Mutating a helical minibinder against a DUF1795 domain-containing protein

The starting design was an 88-residue minibinder that laid three helices against its target, a DUF1795 domain-containing protein from Nitrososphaeria. Its first helix sat where the target's strands meet a helical segment, its second ran beside that segment, and its third crossed a more polar stretch of the strands. Every structure and every judgment of binding here came from computation rather than experiment.

Target sequence: MNASYLSYRKIMDDILFKRFYSKNMGISFFYDASLLPDDDSSSNDTNYSLNLRNKDLQFNLIKLSTEANVGLRIFGLEKGLKSSLGEIEILIEEVRTQNYEINGNKTAYTTSIYPSESGNIKIKRFLVSHDGQGYLLAFQNKVEQFESEESRGTFDTILDTFKFLK

Starting binder sequence: MSRSERDEAFTAAVLTAASALGAAYGLDIDDDDFRRLIRQQRRDLVREFDRLDRRGRLSYRTAYRVRDRVLDRSERRADRVERRRRRR

Folding the sequences together gives this model.
């Protein structure tokens, strides 16, 4: 194995990815370096949420105030979305209530599409339950970019590296 | 903050706050009461975003801090509504 190649690959990974780590939220993950936190990143280690974005997509993470029974509570989450959009037509693309996990933790998710002034938006929301604590992870982008290799790579980096600190 | 950026931040705040409130309370509260709670939460967000914008303090950071504050208030309201309904 070429040691220079392995060193180059590690350096490129460090340039391309950042780490989020929070004892307060009890989680860590890596994310694409193109994503920026809130405009004052020196204070972004909040007790409840993290929000990342770039020009194309947004990621929002909220630590819930109560435990989420993810298989049941995903329907309440969809009710919230529908109620917040009023008369705007929402297309529910997928709802997954069981047999899905993030890092060994029961997870439910839903994928929905809604119109906006800049075009149709796809949002995918995950409810994750860990050790009596619920977490909402929300990813959104314009529909035509949501399934792009860039967007999927960005989402997968977060989801594949998402872990609880215990 | 540009108009486009404000609209995107507001929409994200509304949807994620509504999602969180719905996950926690949406099945425990009657539909009419829940719709009223969501409507009030949205009004609170509009008011707070307008206030920040007029003062030149609206940013993604302040938008999401307001979302968290408004969500916390909404959850306290929801809890009170839920407790009242337990007694038929």
């Amino acid at each position: 194995m070429n040691a220079s190649y392995l060193s180059y690959r590690k350096i490129m990974d460090d340039i391309l990815f950042k780490r989020f780590y929070s004892k307060n939220m009890g989680i860590s993950f890596f994310y694409d370096a193109s994503l920026l936190p809130d405009d004052d990143s020196s204070s972004n280690d909040t007790n409840y949420s993290l929000n990342l974005r770039n020009k194309d997509l947004q990621f929002n993470l909220i630590k819930l105030s109560t435990e989420a029974n993810v298989g049941l509570r995903i329907f309440g989450l969809e009710k919230g979305l529908k109620s917040s959009l009023g008369e705007i037509e929402i297309l529910i693309e997928e709802v997954r209530t069981q047999n899905y996990e993030i890092n060994g933790n029961k997870t439910a998710y839903t994928t929905s599409i809604y119109p906006s002034e800049s075009g149709n938006i796809k949002i995918k929301r995950f409810l994750v339950s860990h050790d009596g604590q619920g977490y909402l992870l929300a990813f959104q982008n314009k529909v035509e970019q949501f399934e792009s290799e860039e967007s999927r790579g960005t989402f997968d980096t977060i989801l594949d590296t998402f872990k609880f600190l215990k | 903050m540009s108009r486009s950026e404000r609209d995107e931040a507001f929409t994200a705040a509304v949807l994620t706050a509504a999602s969180a409130l719905g996950a926690a309370y949406g099945l425990d509260i009657d539909d009419d009461d829940f719709r009223r709670l969501i409507r009030q939460q949205r009004r609170d967000l509009v008011r707070e975003f307008d206030r920040l914008d007029r003062r030149g303090r609206l940013s993604y950071r302040t938008a999401y801090r307001v979302r968290d504050r408004v969500l916390d208030r909404s959850e306290r309201r929801a809890d009170r509504v839920e407790r009242r309904r337990r007694r038929r």

The binder's Leu15 rested on target Leu81, Leu85 and Tyr114, and its Leu27 on target Leu72, Phe75 and Gly76. Nearby, binder Asp28 and Asp31 formed salt bridges with target Arg73 and Lys79, respectively. Each variant was built from, and compared with, the best design so far, called the parent sequence.

The first variant put glutamate in place of Arg35, a second-helix residue that only grazed target Ser83. The mutation made predicted binding essentially no different, and it was not kept. Glutamate grazed the same serine, so the charge here probably mattered little.

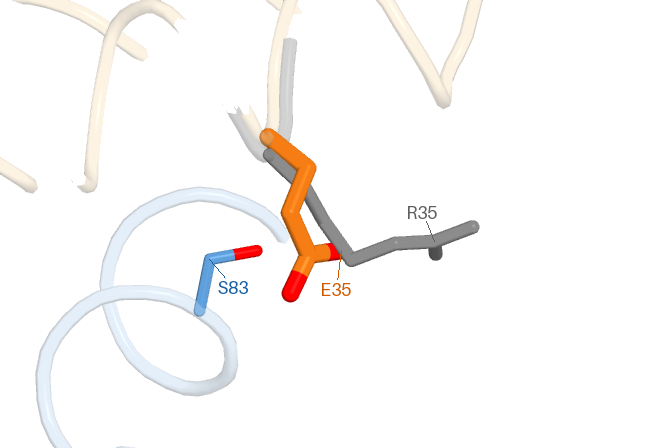
Glutamate (orange) in place of binder Arg35 (gray), with target Ser83 (blue). Each close-up shows one of several predicted models, with close polar atoms joined by dashes; some don't hold up in repeat predictions, and the text doesn't count them.

Next came isoleucine in place of Arg65, which lay in the third helix without a consistent target partner. Taken on its own, it appeared neutral for modelled binding, and the parent sequence stood. Isoleucine found no partner either.

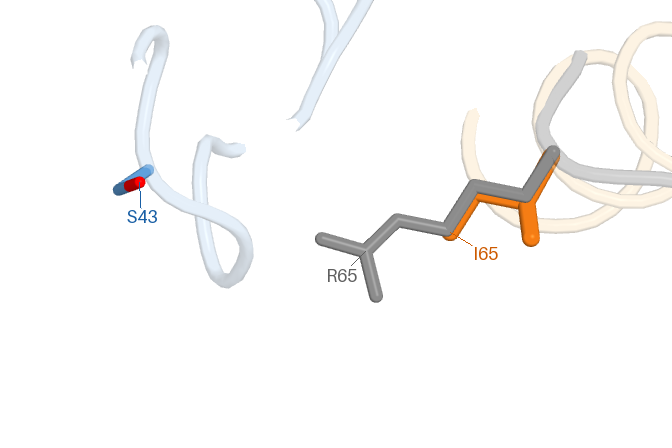
Isoleucine in place of binder Arg65, with target Ser43.

Asparagine was then tried in place of Ser59, a binder loop residue with no lasting target contact. Predicted binding strength seemed level with that of the parent sequence, which was retained. The asparagine likewise stayed out of the interface.

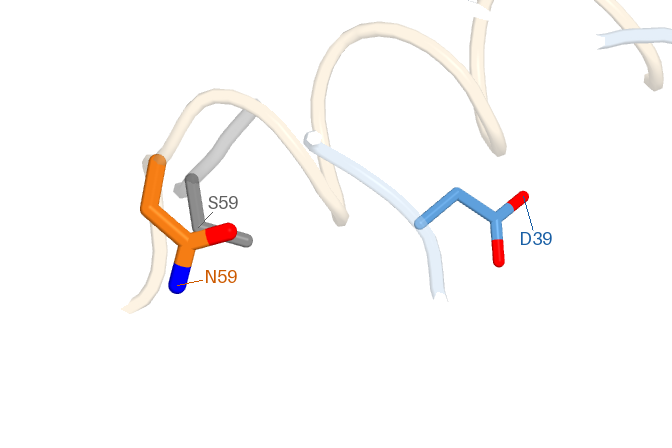
Asparagine in place of binder Ser59, with target Asp39.

In the first helix, tryptophan went in place of Ala23, which had rested against target Leu127. This made computed binding weaker, so alanine stayed. The large ring reached target Leu64, Ala68, Arg73 and Leu127, among others, but binder Glu8 lost its salt bridge to target Arg53, and binder Leu15 and Leu27 each lost some packing. The bulk probably disturbed the seating of the helix, at a cost the added contacts did not repay.

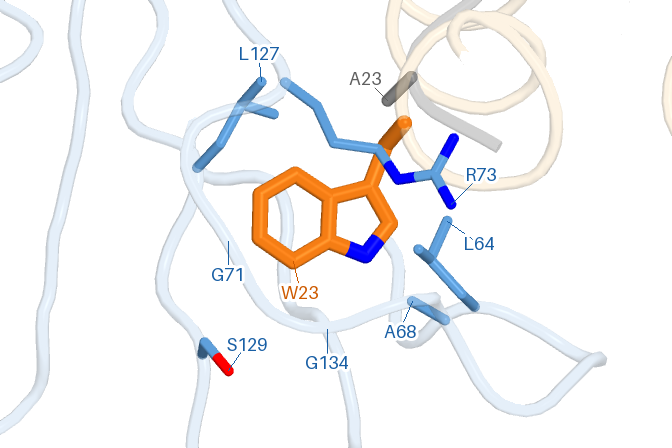
Tryptophan in place of binder Ala23, with target residues including Leu64, Arg73 and Leu127.

Another variant combined leucine in place of Asp7, phenylalanine in place of Leu15 and tyrosine in place of Phe34. Asp7 had no regular partner, Leu15 occupied its hydrophobic patch, and Phe34 lay on target Lys79 and Gly80. Together, the mutations appeared to disfavor predicted binding strongly and were dropped. Leu7 brushed target Glu117 and both new rings kept their predecessors' partners, while binder Leu27 lost target Phe75. These modest changes did not explain so large a decline or single out one mutation.

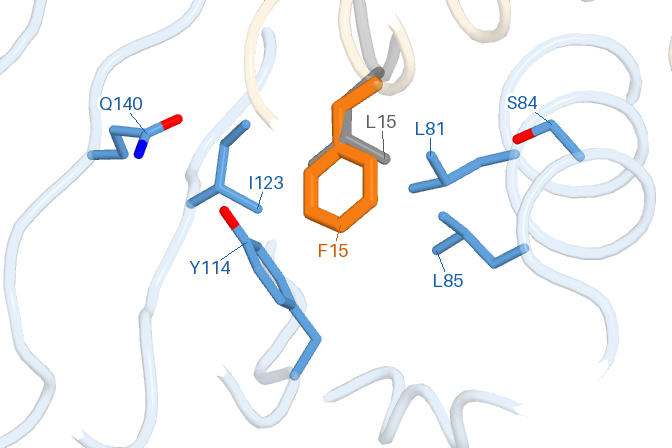
Phenylalanine in place of binder Leu15, with target residues including Leu81, Leu85 and Tyr114.

Glycine in place of Arg3 came with lysine in place of Gly26 and leucine in place of Ile38. Arg3 had no stable contact, Gly26 made a backbone hydrogen bond with target Lys79, and Ile38 touched target Ser83 and Ser84. Modelled binding strength seemed far lower than for the parent sequence, which stayed. The binder shifted on the target: Lys26 met target Thr66, Leu38 met target Gly80, and binder Ala24 and Leu27 lost contacts with the target's helical segment. A long side chain may not have fitted where glycine had sat so close, although that mutation was never isolated.

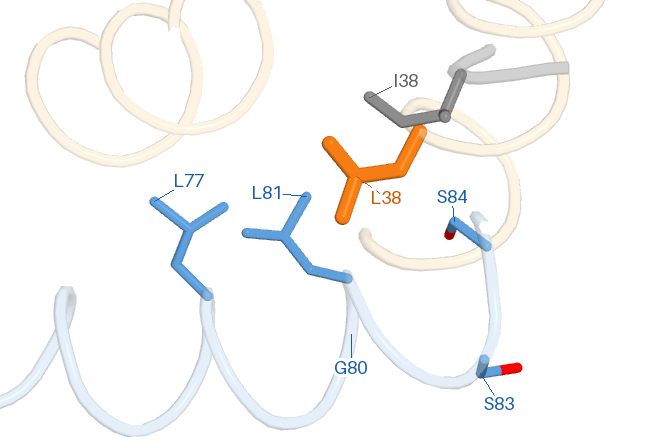
Leucine in place of binder Ile38, with target residues including Gly80, Ser83 and Ser84.

The next variant had alanine in place of Ser19, which had touched target Leu77 and hydrogen-bonded to target Arg125. The mutation made predicted binding stronger, and this variant became the parent sequence. Alanine gave up the hydrogen bond and nestled against target Leu77 and Leu81. Burying a hydroxyl means stripping away its water, so a small nonpolar group probably suited this leucine-lined spot better.

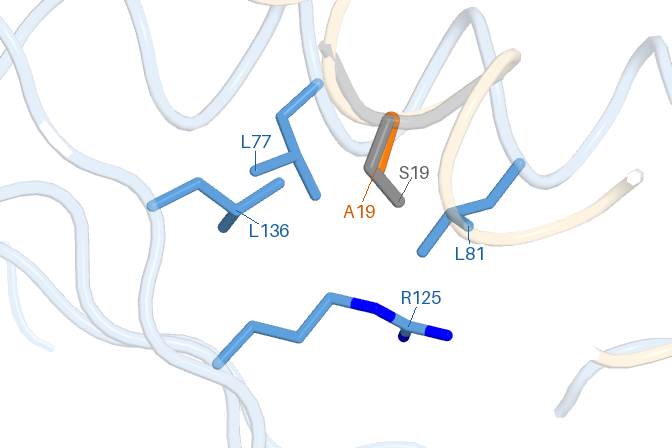
Alanine in place of binder Ser19, with target Leu77, Leu81, Arg125 and Leu136.

Leucine in place of Phe34, phenylalanine in place of Ile38 and asparagine in place of Tyr64 followed. The first two positions had lain along target Lys79, Gly80 and Ser83, while Tyr64 touched target Asp38 and Asn51 and hydrogen-bonded to target Gln58. As a group, the mutations appeared neutral for computed binding and were not adopted. Leu34 kept target Lys79, Phe38 covered target Gly80 and Ser83, and Asn64 hydrogen-bonded to target Asp38. The ring gained at position 38 may have offset the one lost at 34.

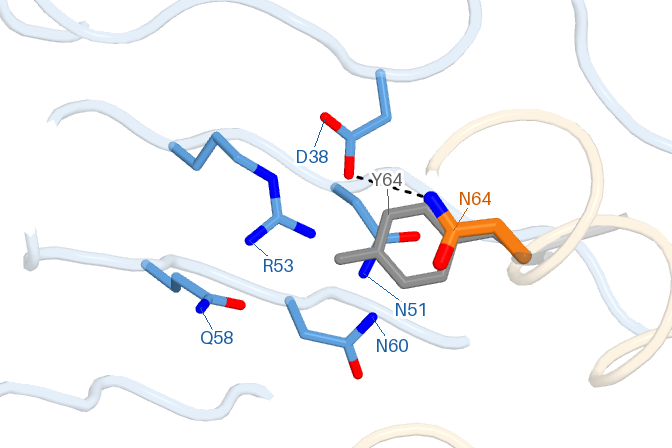
Asparagine in place of binder Tyr64, with target residues including Asp38, Asn51 and Gln58.

Alanine was then put in place of Arg67, which had hydrogen-bonded from the third helix to target Ser49 and Asn51. Predicted binding strength seemed far lower than for the parent sequence, so arginine remained. The variant could not be placed reliably on the target, leaving no new contacts to interpret. Arginine's reach and hydrogen-bond donors, both absent from alanine, probably helped anchor this helix.

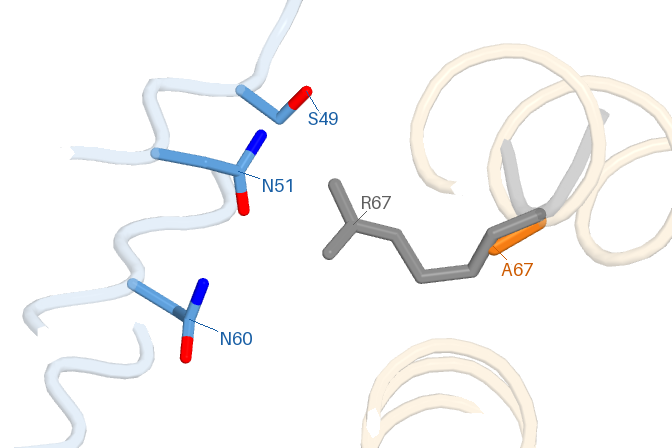
Alanine in place of binder Arg67, superimposed on the parent sequence's pose, with target Ser49, Asn51 and Asn60.

A first-helix variant carried aspartate in place of Glu8, asparagine in place of Ala12 and valine in place of Ala20. Glu8 had formed the salt bridge with target Arg53, whereas Ala12 scarcely reached target Gln58 and Ala20 only skimmed target Leu64 and Leu136. The combination made modelled binding stronger, and all three mutations joined Ala19 in the parent sequence. Asp8 lost the salt bridge, but Asn12 hydrogen-bonded to target Gln58, Asn60 and Gln140, and Val20 settled on target Ile62 and Leu64. Matching amide with amides and hydrocarbon with hydrocarbon plausibly outweighed the loss, though the individual contributions were not separated.

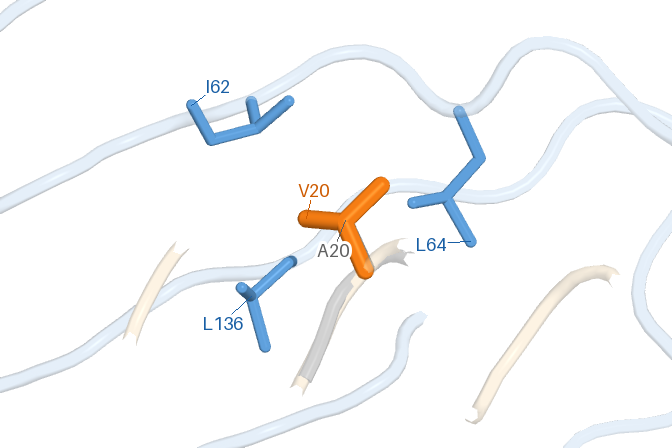
Valine in place of binder Ala20, with target Ile62, Leu64 and Leu136.

Methionine in place of Thr16 was tried with histidine in place of Ala24 and lysine in place of Arg42. Thr16 had touched target Ile62, Ala24 made a backbone hydrogen bond with target Arg73, and Arg42 bonded to the backbone of target Ser84 and Leu85. Taken together, they appeared to leave predicted binding about the same, and none was kept. Met16 spread across target Asn60, Ile62 and Leu136, His24 met target Leu64 and Ser65, and Lys42 held only target Ser84. Extra packing may have balanced the lost hydrogen bonds.

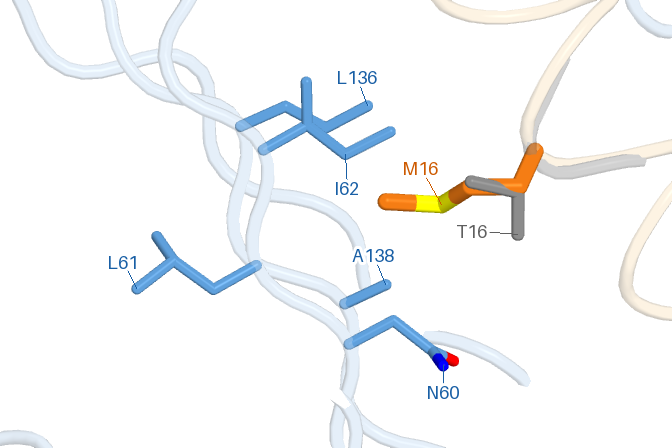
Methionine in place of binder Thr16, with target residues including Asn60, Ile62 and Leu136.

Glutamate in place of Arg35 returned, now with phenylalanine in place of Tyr64 and methionine in place of Arg67. Arg35 had grazed target Ser83, while Tyr64 and Arg67 hydrogen-bonded to target Gln58 and Asn51, respectively. Computed binding strength seemed lower than for the parent sequence, which was retained. Glu35 bonded to target Ser83 and Phe64 lay broadly across the strands, but Met67 hardly reached target Ile62. Both original hydrogen bonds vanished, as did the one from binder Asn12 to target Asn60. Given the earlier alanine result, losing Arg67 was a likely contributor.

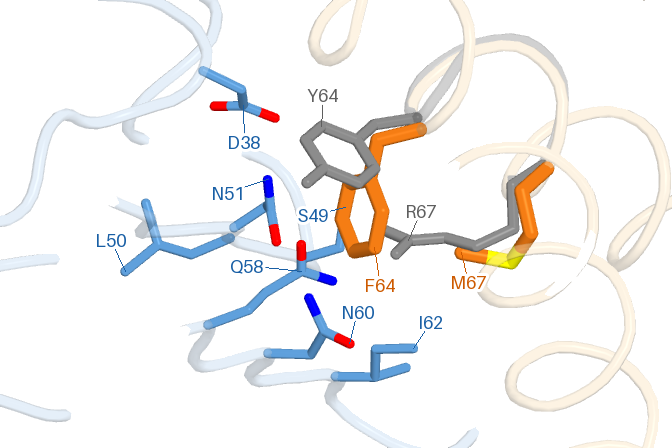
Phenylalanine and methionine in place of binder Tyr64 and Arg67, with target residues including Ser49, Asn51, Gln58 and Ile62.

Further along the third helix, tyrosine went in place of Glu75, a hydrogen-bond partner of target Ser65. This made no appreciable difference to predicted binding, and glutamate stayed. Tyrosine leaned on the same serine, suggesting that the hydrogen bond was replaceable.

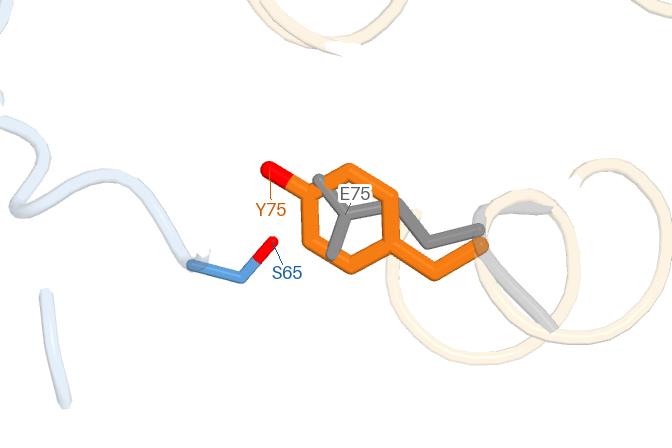
Tyrosine in place of binder Glu75, with target Ser65.

Lysine was tried in place of Tyr60, which had lain against target Arg53. By itself, this mutation appeared to disfavor modelled binding, and it was discarded. Lysine touched target Asp38 but brought its positive charge close to target Arg53, probably exchanging a favorable aromatic contact for repulsion.

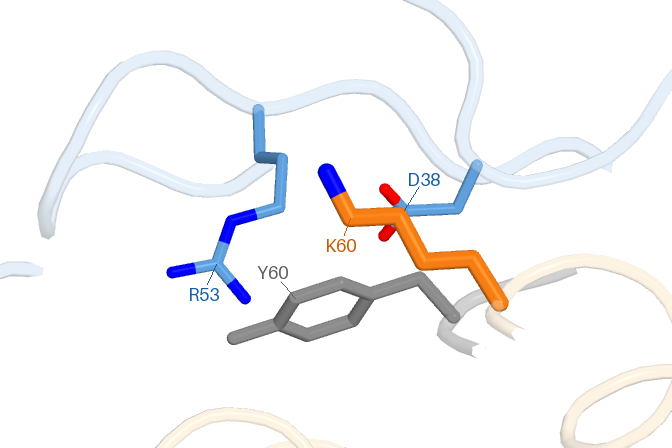
Lysine in place of binder Tyr60, with target Asp38 and Arg53.

Isoleucine in place of Val14 was combined with leucine in place of Ala19 and valine in place of Ala23. Val14 had rested on target Ser84 and Leu85, Ala19 on target Leu77, and Ala23 on target Leu127. Predicted binding strength seemed far lower than for the parent sequence, and the variant was set aside. Leu19 extended to target Leu81 and Arg125, and Val23 to target Leu64 and Leu77, but Ile14 only brushed target Ser84. Binder Asn12 also lost its bond to target Gln58, and binder Thr16 left target Ile62. Crowding beneath the helix would fit the earlier result with tryptophan, although no single mutation could be blamed.

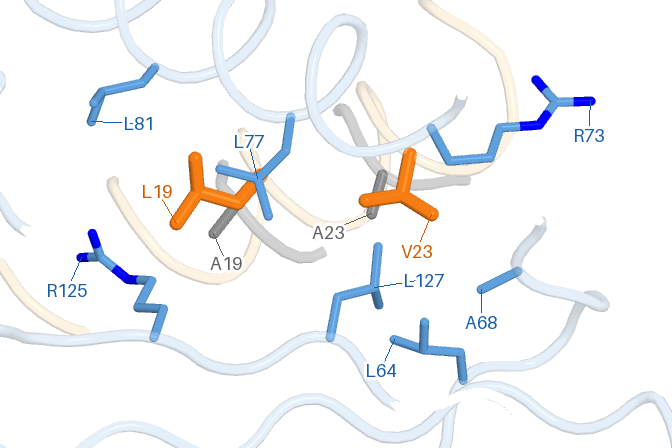
Valine and leucine in place of binder Ala23 and Ala19, with target residues including Leu64, Leu77, Arg125 and Leu127.

The best design overall carried aspartate in place of Glu8, asparagine in place of Ala12, alanine in place of Ser19 and valine in place of Ala20. Its predicted binding was far better than that of the starting design, and its interface was modelled with confidence.

Final binder sequence: MSRSERDDAFTNAVLTAAAVLGAAYGLDIDDDDFRRLIRQQRRDLVREFDRLDRRGRLSYRTAYRVRDRVLDRSERRADRVERRRRRR

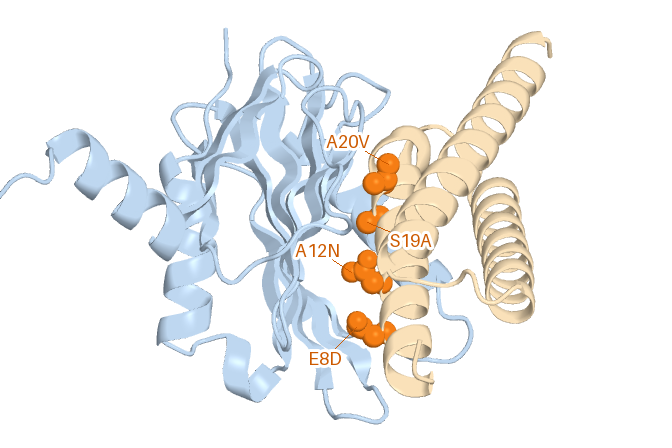
The final complex, with the target in pale blue, the binder in pale orange and the side chains that differ from the start as orange spheres.

For this target, the predictions favored a closely seated first helix, with alanine at binder positions 19 and 23 facing target Leu77 and Leu127. They also favored a set of mutations that placed an amide at position 12, among target Gln58, Asn60 and Gln140, and valine at 20, against target Ile62 and Leu64. Binder Leu15 and Leu27 supplied hydrophobic packing and Gly26 a close backbone contact, though none was tested alone. On the third helix, the predictions favored arginine at 67 for hydrogen bonding to the strands, and tyrosine over lysine at 60, beside target Arg53. Binder positions 35, 59, 65 and 75 tolerated the single mutations tried. The changes to avoid, by these predictions, were adding bulk at 23 and possibly at 19 or 26, removing Arg67, and putting a positive charge next to target Arg53.